# Reading an Interface: Nanobody Mutants Against a SnoaL-like Protein

The target is a SnoaL-like protein from Promicromonosporaceae, and the binder is a nanobody. Every structure here is a computer model, and every outcome is a prediction made by scoring those models, not a laboratory measurement.

Target sequence: MTTTRLSAHDLIDGWGRLWNGELGLAPWLVTDDFTIRFGNPALAADADALRGPEALAEFIGAFRAGRDGLRYATTVERSGPGHAVCVWRADDDAAGVRVGGIDVFDLGDDGRAAHVWSVTAGRPLA

Starting nanobody: DVQLQASGGGSVQAGGSLRLSCVASQNNVLDDWAGWYRQVPGSQRERVALISGDRTRYAGSVEGRFTISRDNAKNSIYLQMNNLKPEDSAVYYCRAFPKGAYWGQGTQVTVSS

Here is the predicted structure of the unmutated complex.
Amino acid sequence: MTTTRLSAHDLIDGWGRLWNGELGLAPWLVTDDFTIRFGNPALAADADALRGPEALAEFIGAFRAGRDGLRYATTVERSGPGHAVCVWRADDDAAGVRVGGIDVFDLGDDGRAAHVWSVTAGRPLA
Amino acid sequence: DVQLQASGGGSVQAGGSLRLSCVASQNNVLDDWAGWYRQVPGSQRERVALISGDRTRYAGSVEGRFTISRDNAKNSIYLQMNNLKPEDSAVYYCRAFPKGAYWGQGTQVTVSS
């Protein structure tokens, strides 16, 4: 049985929802051997060994603990064969957080993310 | 303080069926991402089936034979296992994400030729 290929738009939309706390989306958005690399050294120590949707969901859940007001939004999308890119922002008014970043997605055969490079900027980029 | 209890395992001949149940001790533990996993001694746990929202996904080796389902009123998920094969012999565990990150005691499934 072949599942319908996930579109880059639906991947990027779901990715934002995942980081906003919809952790049940992870197995539908990333591959079983998914990996991620953060440019932020503070995140790298926990994330470099991360493999698969369960570990990703646990990582995001732990990151969001105590950050209930943090909200992510995608501002720019681009895609092509085998890859996607989003520009995002994250805001938490109560905590005084206003950051941005760029995520680059390396896609598996069914359109789920196999690898992500994530760079955080100290301010929104768009 | 969240407890997940899996049950319904047993011994069956190849081609037979079993139904596993997993119940949570608290509400709203199994109402999101939950799943069944299995482990043969000496190997890593393998994802067998998962449910999140209205969607399900299965390991290729069990697709078409196993069905995961959920009953939120009973705080339970189930795994209906049909046409069982000796390769399905394992300890089966349920898990909930992220609220129930416990591996409760598993239930043994043994399928004989």

Residues are numbered sequentially along each chain, so antibody numbering schemes do not apply.

The starting design sits on two helical stretches of the target, around Leu23 to Trp28 and Pro53 to Ala62. From CDR1, Trp33 spreads over both. From CDR2, Leu50, Ser52, Arg55 and Arg57 gather around the target's Pro27 and Trp28. The framework adds Tyr37, hydrogen-bonded to the target's Glu54, and Arg47, which forms salt bridges with the target's Asp32 and Glu54. In CDR3, Arg95 pairs with Glu58, Phe97 rests against Glu54, and Pro98 meets Leu23.

Each mutant is compared with the parent sequence, meaning the best design so far.

## 1. Arg55→His

Q: In CDR2, Arg55 lies against the target's Trp28. What happens when a smaller ring replaces this long, charged side chain?

A: The mutant ranks worse, so the parent sequence stays. His55 still touches Trp28, so the contact alone does not explain the drop. Histidine is shorter and usually carries less positive charge, which may be what costs it.

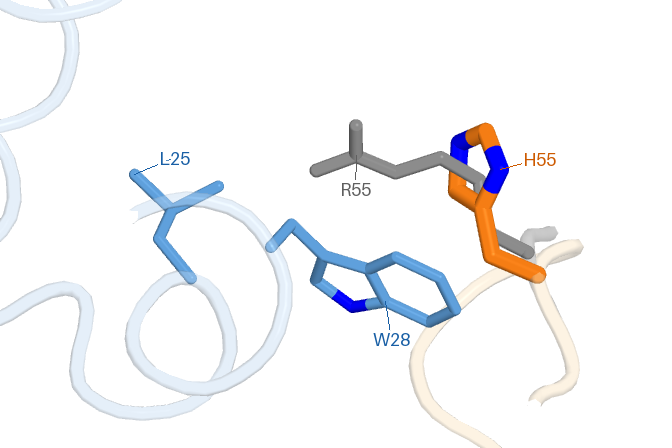
Close-up of Arg55→His, with the old side chain in gray, the new one in orange and the target's Leu25 and Trp28 in blue. Each close-up shows one of several predicted models, with close polar atoms joined by dashes; the text follows the consensus of the predictions, so the two can differ.

## 2. Ser52→Arg, Thr56→Asn, Arg57→Glu

Q: These CDR2 changes arrive together. Ser52 hydrogen-bonds to the backbone of the target's Gly24 and touches Trp28, which Thr56 only grazes. Arg57 hydrogen-bonds to the backbone of Pro27 and lies against Trp28, but close to the like-charged Arg112. Does the new set suit the site?

A: The combination is predicted to be very harmful, and the parent sequence stands. The model finds no reliable placement for the mutant, so there are no new contacts to read. The bulk of Arg52 is one suspect, but the three changes cannot be separated.

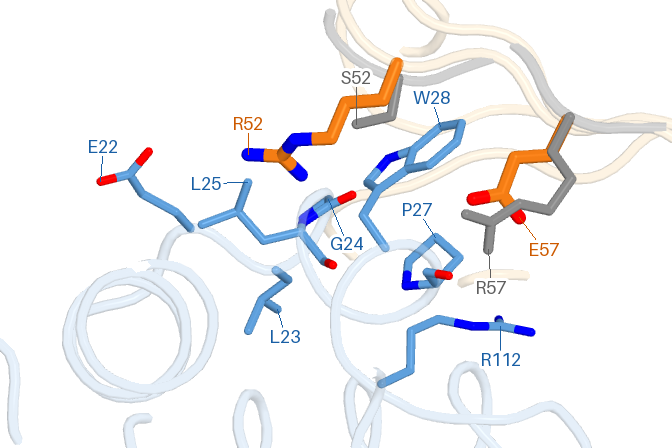
Arg57→Glu and Ser52→Arg laid onto the earlier design's pose, near the target's Gly24, Pro27, Trp28 and Arg112.

## 3. Trp33→Tyr

Q: Trp33 in CDR1 touches Gly24, Ala26, Pro27, Pro53, Glu54 and Ala57 of the target. Can another aromatic residue take over?

A: Predicted affinity falls, and Trp33 is kept. The binder shifts, leaving Tyr33 against only Gly24 and Leu25. Elsewhere, Arg95 gains contact with Glu54, and Phe97 with Gly24. The likely reason is that these gains do not repay what is lost in the shift.

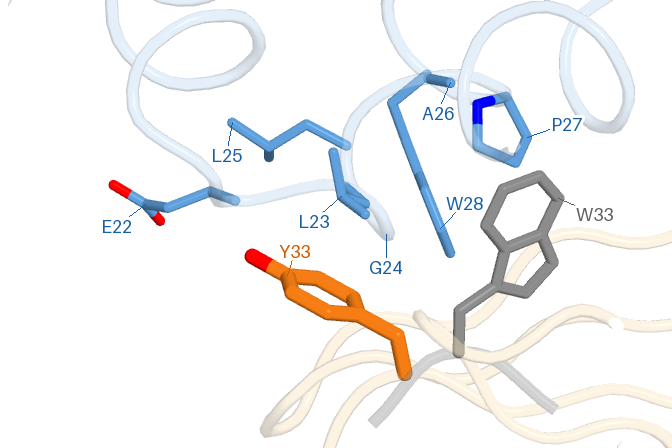
Close-up of Trp33→Tyr beside the target's Gly24, Leu25, Ala26 and Pro27.

## 4. Ser52→Leu, Arg57→Met, Arg95→Lys

Q: Ser52 and Arg57 hold the backbones of the target's Gly24 and Pro27, and both touch Trp28. Arg95, in CDR3, forms a salt bridge with Glu58. What if the first two become greasy while the third keeps its charge?

A: This mutant is predicted to bind far more weakly, and none of its changes is carried forward. No dependable pose emerges. Met57 lacks the charge of Arg57, which may contribute, but the trial cannot divide the blame.

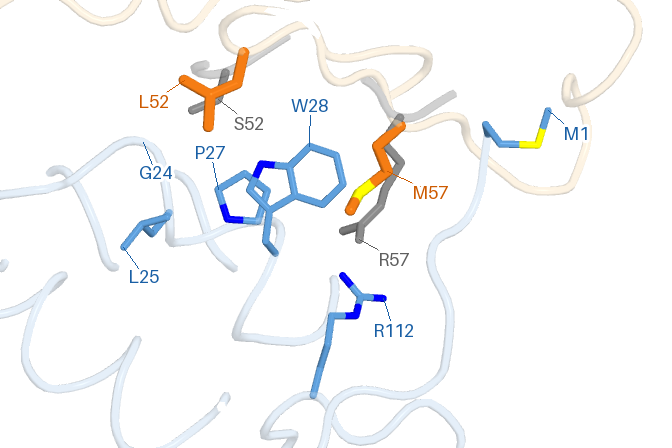
Close-up of Arg57→Met and Ser52→Leu near the target's Gly24, Pro27, Trp28 and Arg112.

## 5. Phe97→Ser

Q: Phe97 in CDR3 rests against the target's Glu54. How much does that ring matter?

A: A great deal, by this prediction: the single change ranks far worse, and Phe97 stays. The model cannot place the mutant with confidence. Serine is small and polar, so the loss of a broad aromatic surface is the likely cause.

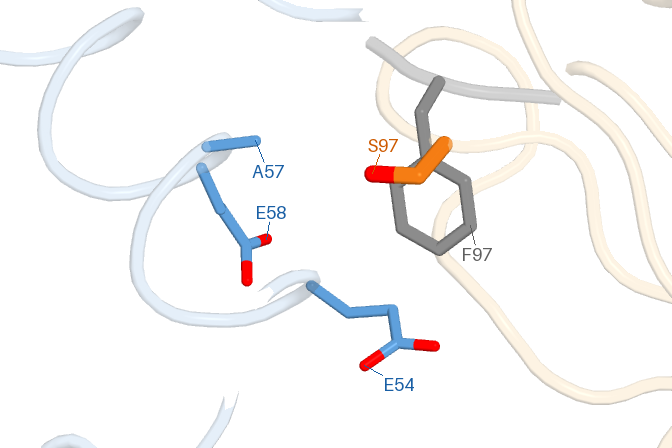
Close-up of Phe97→Ser near the target's Glu54, Ala57 and Glu58.

## 6. Asp32→Ser, Arg55→Met, Phe97→Arg

Q: The binder's Asp32, in CDR1, has only a slight contact with the target's Gly24. Arg55 covers Trp28, and Phe97 meets Glu54. Could a positive charge at 97 do well beside that acidic residue?

A: The set is predicted to diminish binding severely, and the parent sequence is unchanged. Again there is no trustworthy pose. Losing the ring at 97 may matter more than gaining a charge there, although the other two changes could share the fault.

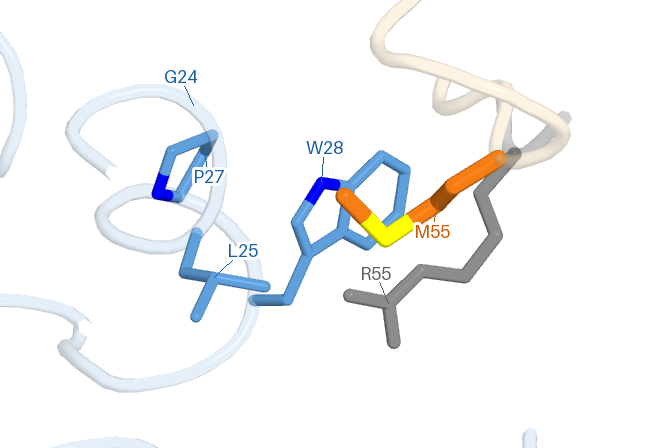
Arg55→Met laid onto the earlier design's pose, near the target's Gly24, Leu25, Pro27 and Trp28.

## 7. Asp32→Gln, Trp33→Leu, Arg57→Lys

Q: The binder's Asp32 barely meets Gly24, Trp33 spans both helical stretches, and Arg57 holds Pro27 and Trp28 near Arg112. What does this trio do?

A: Predicted affinity rises sharply, and all three changes enter the parent sequence. Gln32 now hydrogen-bonds to the backbones of Gly21, Leu23 and Gly24 and touches Leu23. Leu33 keeps only Pro27. Lys57 still touches Pro27 and Trp28, with Arg112 still close, while Phe97 gains Glu58. Glutamine's neutral, polar side chain plausibly suits the exposed backbone, but the trial does not isolate its share.

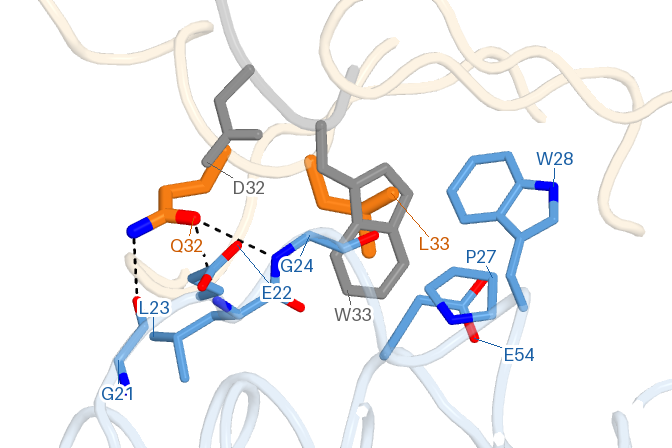
Close-up of Trp33→Leu and Asp32→Gln near the target's Gly21, Leu23, Gly24, Pro27 and Glu54.

## 8. Leu33→Phe, Phe97→Ser, Pro98→Arg

Q: In the parent sequence, Leu33 touches the target's Pro27, Phe97 meets Glu54 and Glu58, and Pro98 meets Leu23. Does a ring at 33 make up for removing the one at 97?

A: The mutant ranks worse and is set aside. Phe33 reaches Gly24, Pro27, Pro53, Glu54 and Ala57, and Ser97 hydrogen-bonds to Glu58. Arg98 makes only light contacts. Arg47 gains Pro53 and Arg95 gains Glu54, but Gln32 loses its hydrogen bonds to Gly21 and Gly24 and its contact with Leu23. Those losses may outweigh the new contacts.

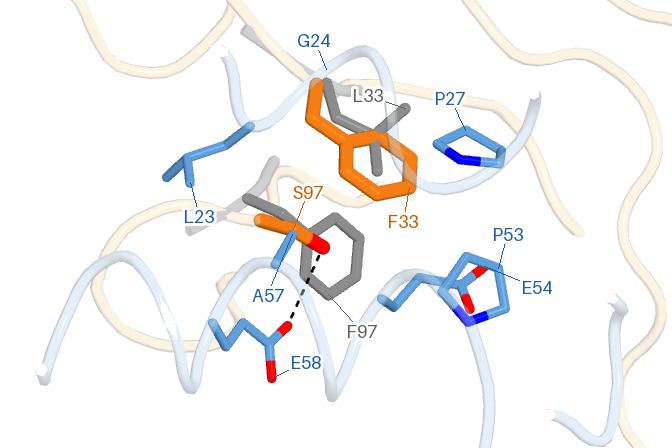
Close-up of Leu33→Phe and Phe97→Ser near the target's Pro27, Pro53, Glu54, Ala57 and Glu58.

## 9. Ser52→Gly

Q: Ser52 hydrogen-bonds to the backbone of the target's Gly24 and touches Trp28. What follows if its side chain is removed?

A: The change is predicted to be helpful, and Gly52 joins the parent sequence. Only faint contacts with Gly24 and Trp28 remain. Pro98 gains Gly61, while Phe97 loses Glu58. The contact list does not readily explain the gain; relief of crowding is a reasonable guess.

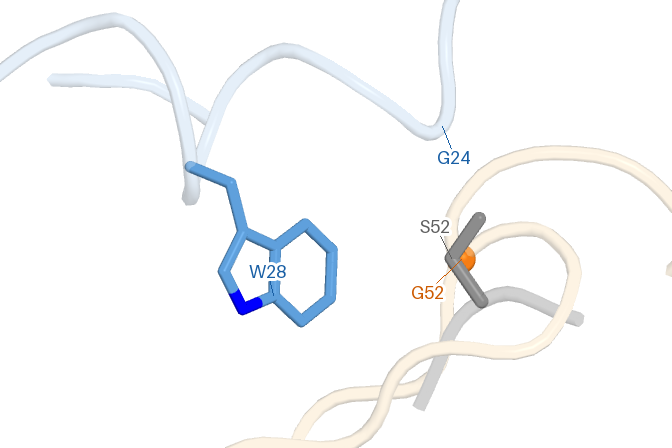
Close-up of Ser52→Gly beside the target's Gly24 and Trp28.

## 10. Leu50→Gly, Gly52→Pro, Arg55→Gly

Q: Leu50 touches the target's Pro27, Gly52 lies lightly near Gly24 and Trp28, and Arg55 covers Trp28. Can CDR2 be trimmed this far?

A: Predicted binding drops heavily, so the parent sequence stands. The model offers no secure placement. Two side chains that meet the target are gone, which probably hurts, though Pro52 may also play a part.

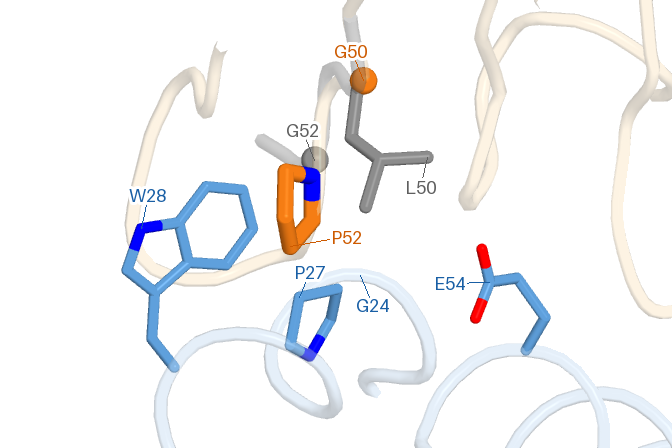
Gly52→Pro and Leu50→Gly laid onto the earlier design's pose, near the target's Gly24, Pro27, Trp28 and Glu54.

## 11. Gly52→Phe, Thr56→Ser, Pro98→Phe

Q: Gly52 and Thr56 make only light contact with the target, while Pro98 touches Leu23, Glu58 and Gly61. Would two added rings find more to hold?

A: This mutant ranks far worse, and nothing carries over. Its pose is too uncertain to interpret. Bulk at 52 is a plausible culprit, since larger residues there also accompanied the failures of mutants 2 and 4, but this trial does not prove it.

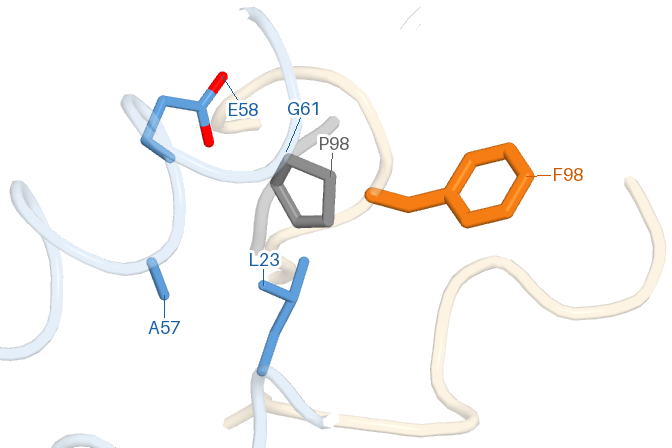
Pro98→Phe laid onto the earlier design's pose, near the target's Leu23, Ala57, Glu58 and Gly61.

## 12. Arg55→Phe

Q: Arg55 still lies against the target's Trp28. Might ring against ring be better?

A: The change is predicted to be strongly harmful, and Arg55 remains. Phe55 does touch Trp28, and Lys57 forms a salt bridge with the target's Asp32 while letting go of Trp28. Since the contact at 55 survives, the loss of arginine's positive charge is a likely reason.

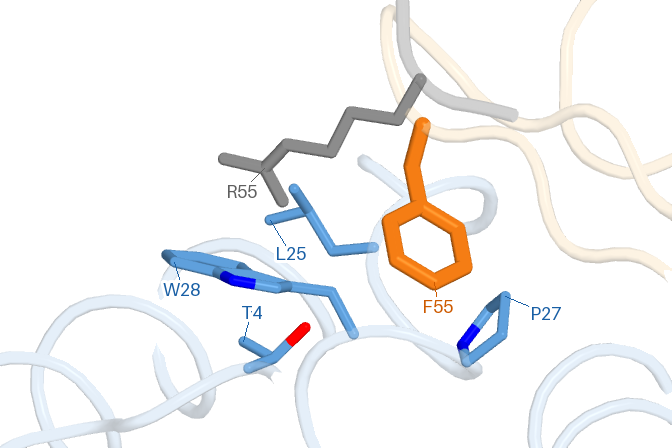
Close-up of Arg55→Phe near the target's Thr4, Leu25, Pro27 and Trp28.

## 13. Leu33→Phe, Arg55→Ser, Pro98→Leu

Q: Leu33 touches Pro27 and Glu54 of the target, Arg55 covers Trp28, and Pro98 meets Leu23, Glu58 and Gly61. Can all three be exchanged?

A: Predicted affinity falls a long way, and the parent sequence is retained. The binder shifts. Phe33 meets Gly24 and Leu25, Ser55 keeps Trp28, and Leu98 only brushes Leu23. Tyr37 gains Glu54 and Phe97 gains Gly24, but Gln32 loses its hydrogen bonds to Gly21 and Leu23 and its contact with Leu23. Losing the charge at 55 may contribute; the trial cannot say how much.

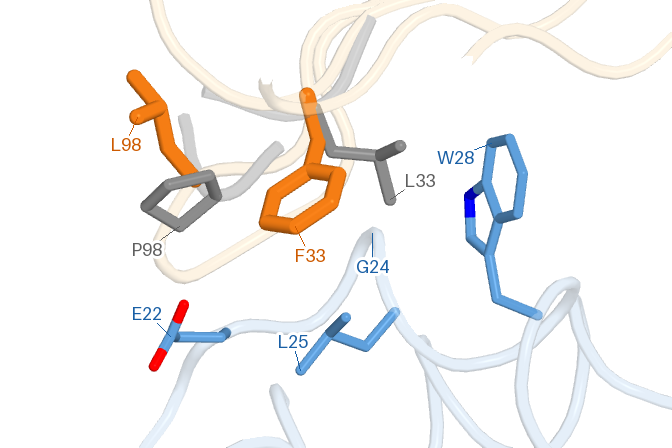
Leu33→Phe and Pro98→Leu, with the old binder laid onto the new pose, near the target's Glu22, Gly24, Leu25 and Trp28.

## 14. Leu50→Phe, Gly52→Tyr, Gly100→Tyr

Q: Leu50 touches the target's Pro27, Gly52 sits lightly by Gly24 and Trp28, and Gly100, in CDR3, grazes Glu58. Is there room for three rings?

A: Apparently not: the set is predicted to bind much more weakly and is dropped. No firm pose results. Crowding is the natural inference, but which ring causes it remains open.

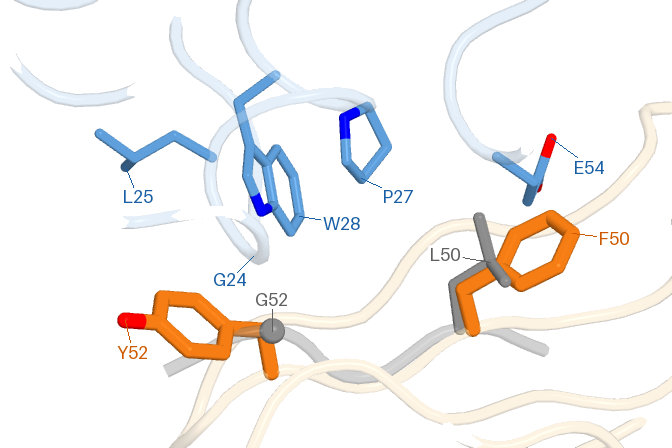
Close-up of Leu50→Phe and Gly52→Tyr near the target's Gly24, Pro27, Trp28 and Glu54.

## 15. Pro98→Tyr

Q: Pro98 touches the target's Leu23, Glu58 and Gly61. What does a large, polar-tipped ring do in its place?

A: It is predicted to boost binding, and Tyr98 enters the parent sequence. Tyr98 itself has only slight contact with Leu23 and Gly61. Its neighbors gain instead: Gln32 touches Glu22, Leu33 touches Gly24 and Phe97 touches Ala57, although Gln32 gives up its hydrogen bond to Gly21. The benefit therefore seems indirect.

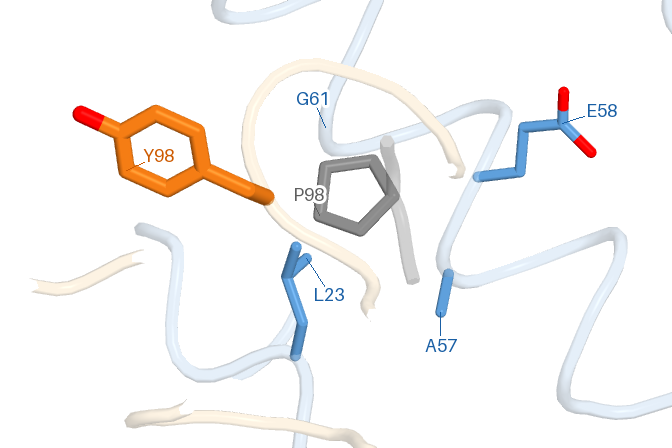
Close-up of Pro98→Tyr near the target's Leu23, Ala57, Glu58 and Gly61.

## 16. Gly52→Tyr

Q: Gly52 lies lightly beside the target's Gly24 and Trp28. Mutant 14 included this change among others; what does it do alone?

A: Alone, it ranks far worse, and Gly52 stays. The model gives no reliable pose. With no other change to blame, the size of the tyrosine is the likely problem.

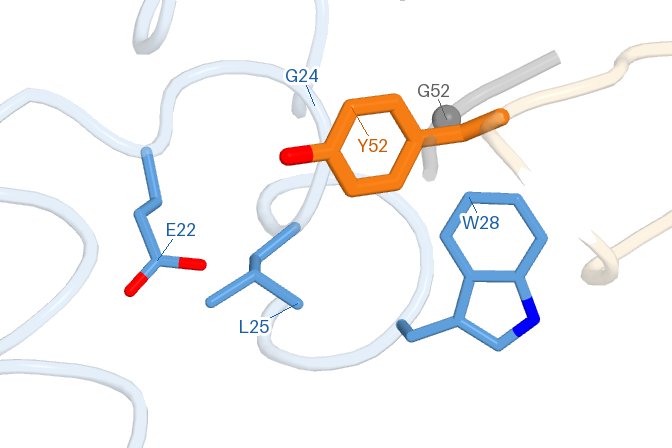
Close-up of Gly52→Tyr near the target's Glu22, Gly24, Leu25 and Trp28.

## 17. Thr56→Ser, Phe97→Leu, Gly100→Pro

Q: Thr56 grazes the target's Trp28, Phe97 touches Glu54, Ala57 and Glu58, and Gly100 lies lightly by Glu58, Gly61 and Ala62. Will a greasy residue without a ring serve at 97?

A: The combination is predicted to be very harmful, and the parent sequence holds. Ser56 keeps its faint contact, Leu97 retains only Glu54, and Pro100 has no lasting contact. Leucine's lack of a flat aromatic ring may explain part of this, but Pro100 could matter too.

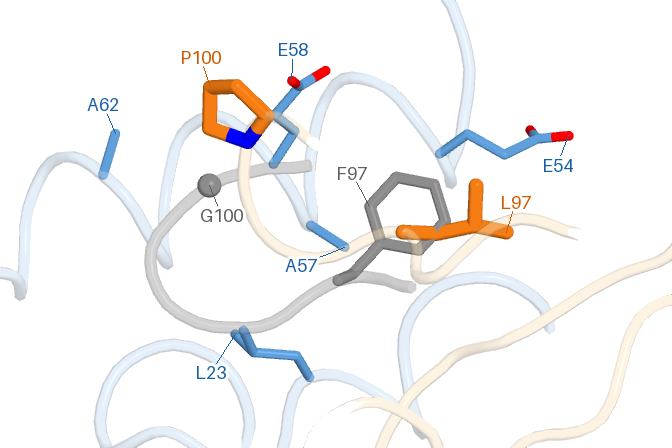
Close-up of Phe97→Leu and Gly100→Pro near the target's Glu54, Ala57, Glu58 and Ala62.

## 18. Leu50→Val, Gly100→Tyr, Ala101→Gln

Q: Leu50 touches the target's Pro27, Gly100 lightly meets Glu58, Gly61 and Ala62, and Ala101 rests on Glu58. Can the end of CDR3 carry larger side chains?

A: Not in this company: predicted affinity falls steeply, and all three changes are discarded. The placement is unreliable. Added bulk at 100 and 101 is a possible cause, unproven here.

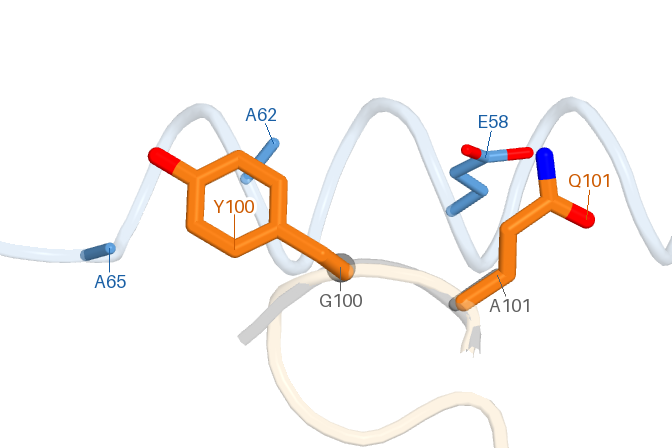
Gly100→Tyr and Ala101→Gln laid onto the earlier design's pose, near the target's Glu58, Ala62 and Ala65.

## 19. Leu50→Ile

Q: Leu50 touches the target's Pro27. Does the exact shape of this greasy residue matter?

A: The swap is predicted to be harmless, ranking about level, so the parent sequence keeps Leu50. Ile50 touches Pro27 just as before. The two residues are alike in size and greasiness, which fits the result.

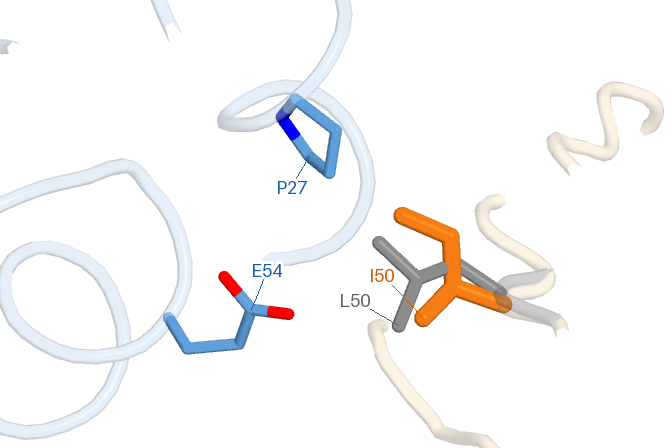
Close-up of Leu50→Ile beside the target's Pro27 and Glu54.

## The final design

The best design overall is the parent sequence left after mutant 15. It carries Asp32→Gln, Trp33→Leu, Ser52→Gly, Arg57→Lys and Pro98→Tyr, and is predicted to bind far more tightly than the start.

Final nanobody: DVQLQASGGGSVQAGGSLRLSCVASQNNVLDQLAGWYRQVPGSQRERVALIGGDRTKYAGSVEGRFTISRDNAKNSIYLQMNNLKPEDSAVYYCRAFYKGAYWGQGTQVTVSS

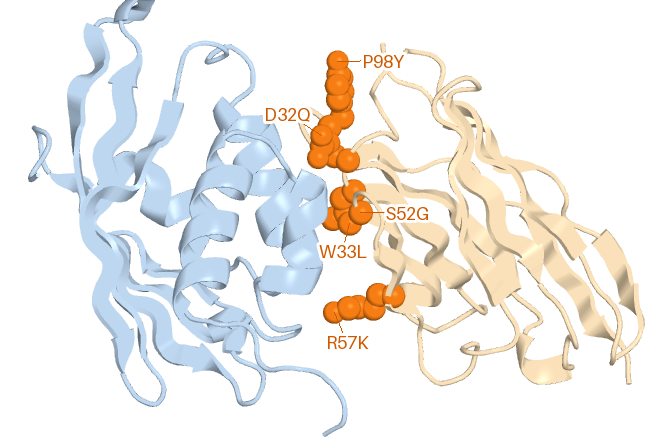
The whole final complex, with the target in pale blue, the binder in pale orange and the side chains that differ from the start as orange spheres.

## What this target wants from a binder

The predictions favor a polar, neutral residue at 32, where Gln32 holds the backbones of the target's Leu23 and Gly24. Leu33 arrived in the same successful trio, so its own merit is unproven; Tyr33 alone did worse than the original Trp33.

Around the target's Pro27 and Trp28, position 50 accepts leucine or isoleucine, and position 52 favors glycine. Tyr52 fails alone, and every other larger replacement at 52 appeared in a failed combination. Arg55 looks important: histidine and phenylalanine each do worse alone, even while touching Trp28. At 57, lysine belongs to the successful trio, whereas glutamate and methionine appear only in failed sets.

The target's acidic Asp32, Glu54 and Glu58 suit positive partners. Arg47 and Arg95 fill that role, though Arg47 was never varied and Arg95 only within a combination. Tyr37, also unvaried, hydrogen-bonds to Glu54.

Phe97 should stay aromatic: serine fails alone, and no combination replacing this ring succeeds. Tyr98 helps alone, apparently through its neighbors. What to avoid, then, is bulk at 52, loss of arginine at 55 and loss of the ring at 97. Larger residues at 100 and 101 also call for caution, though they were tried only in company.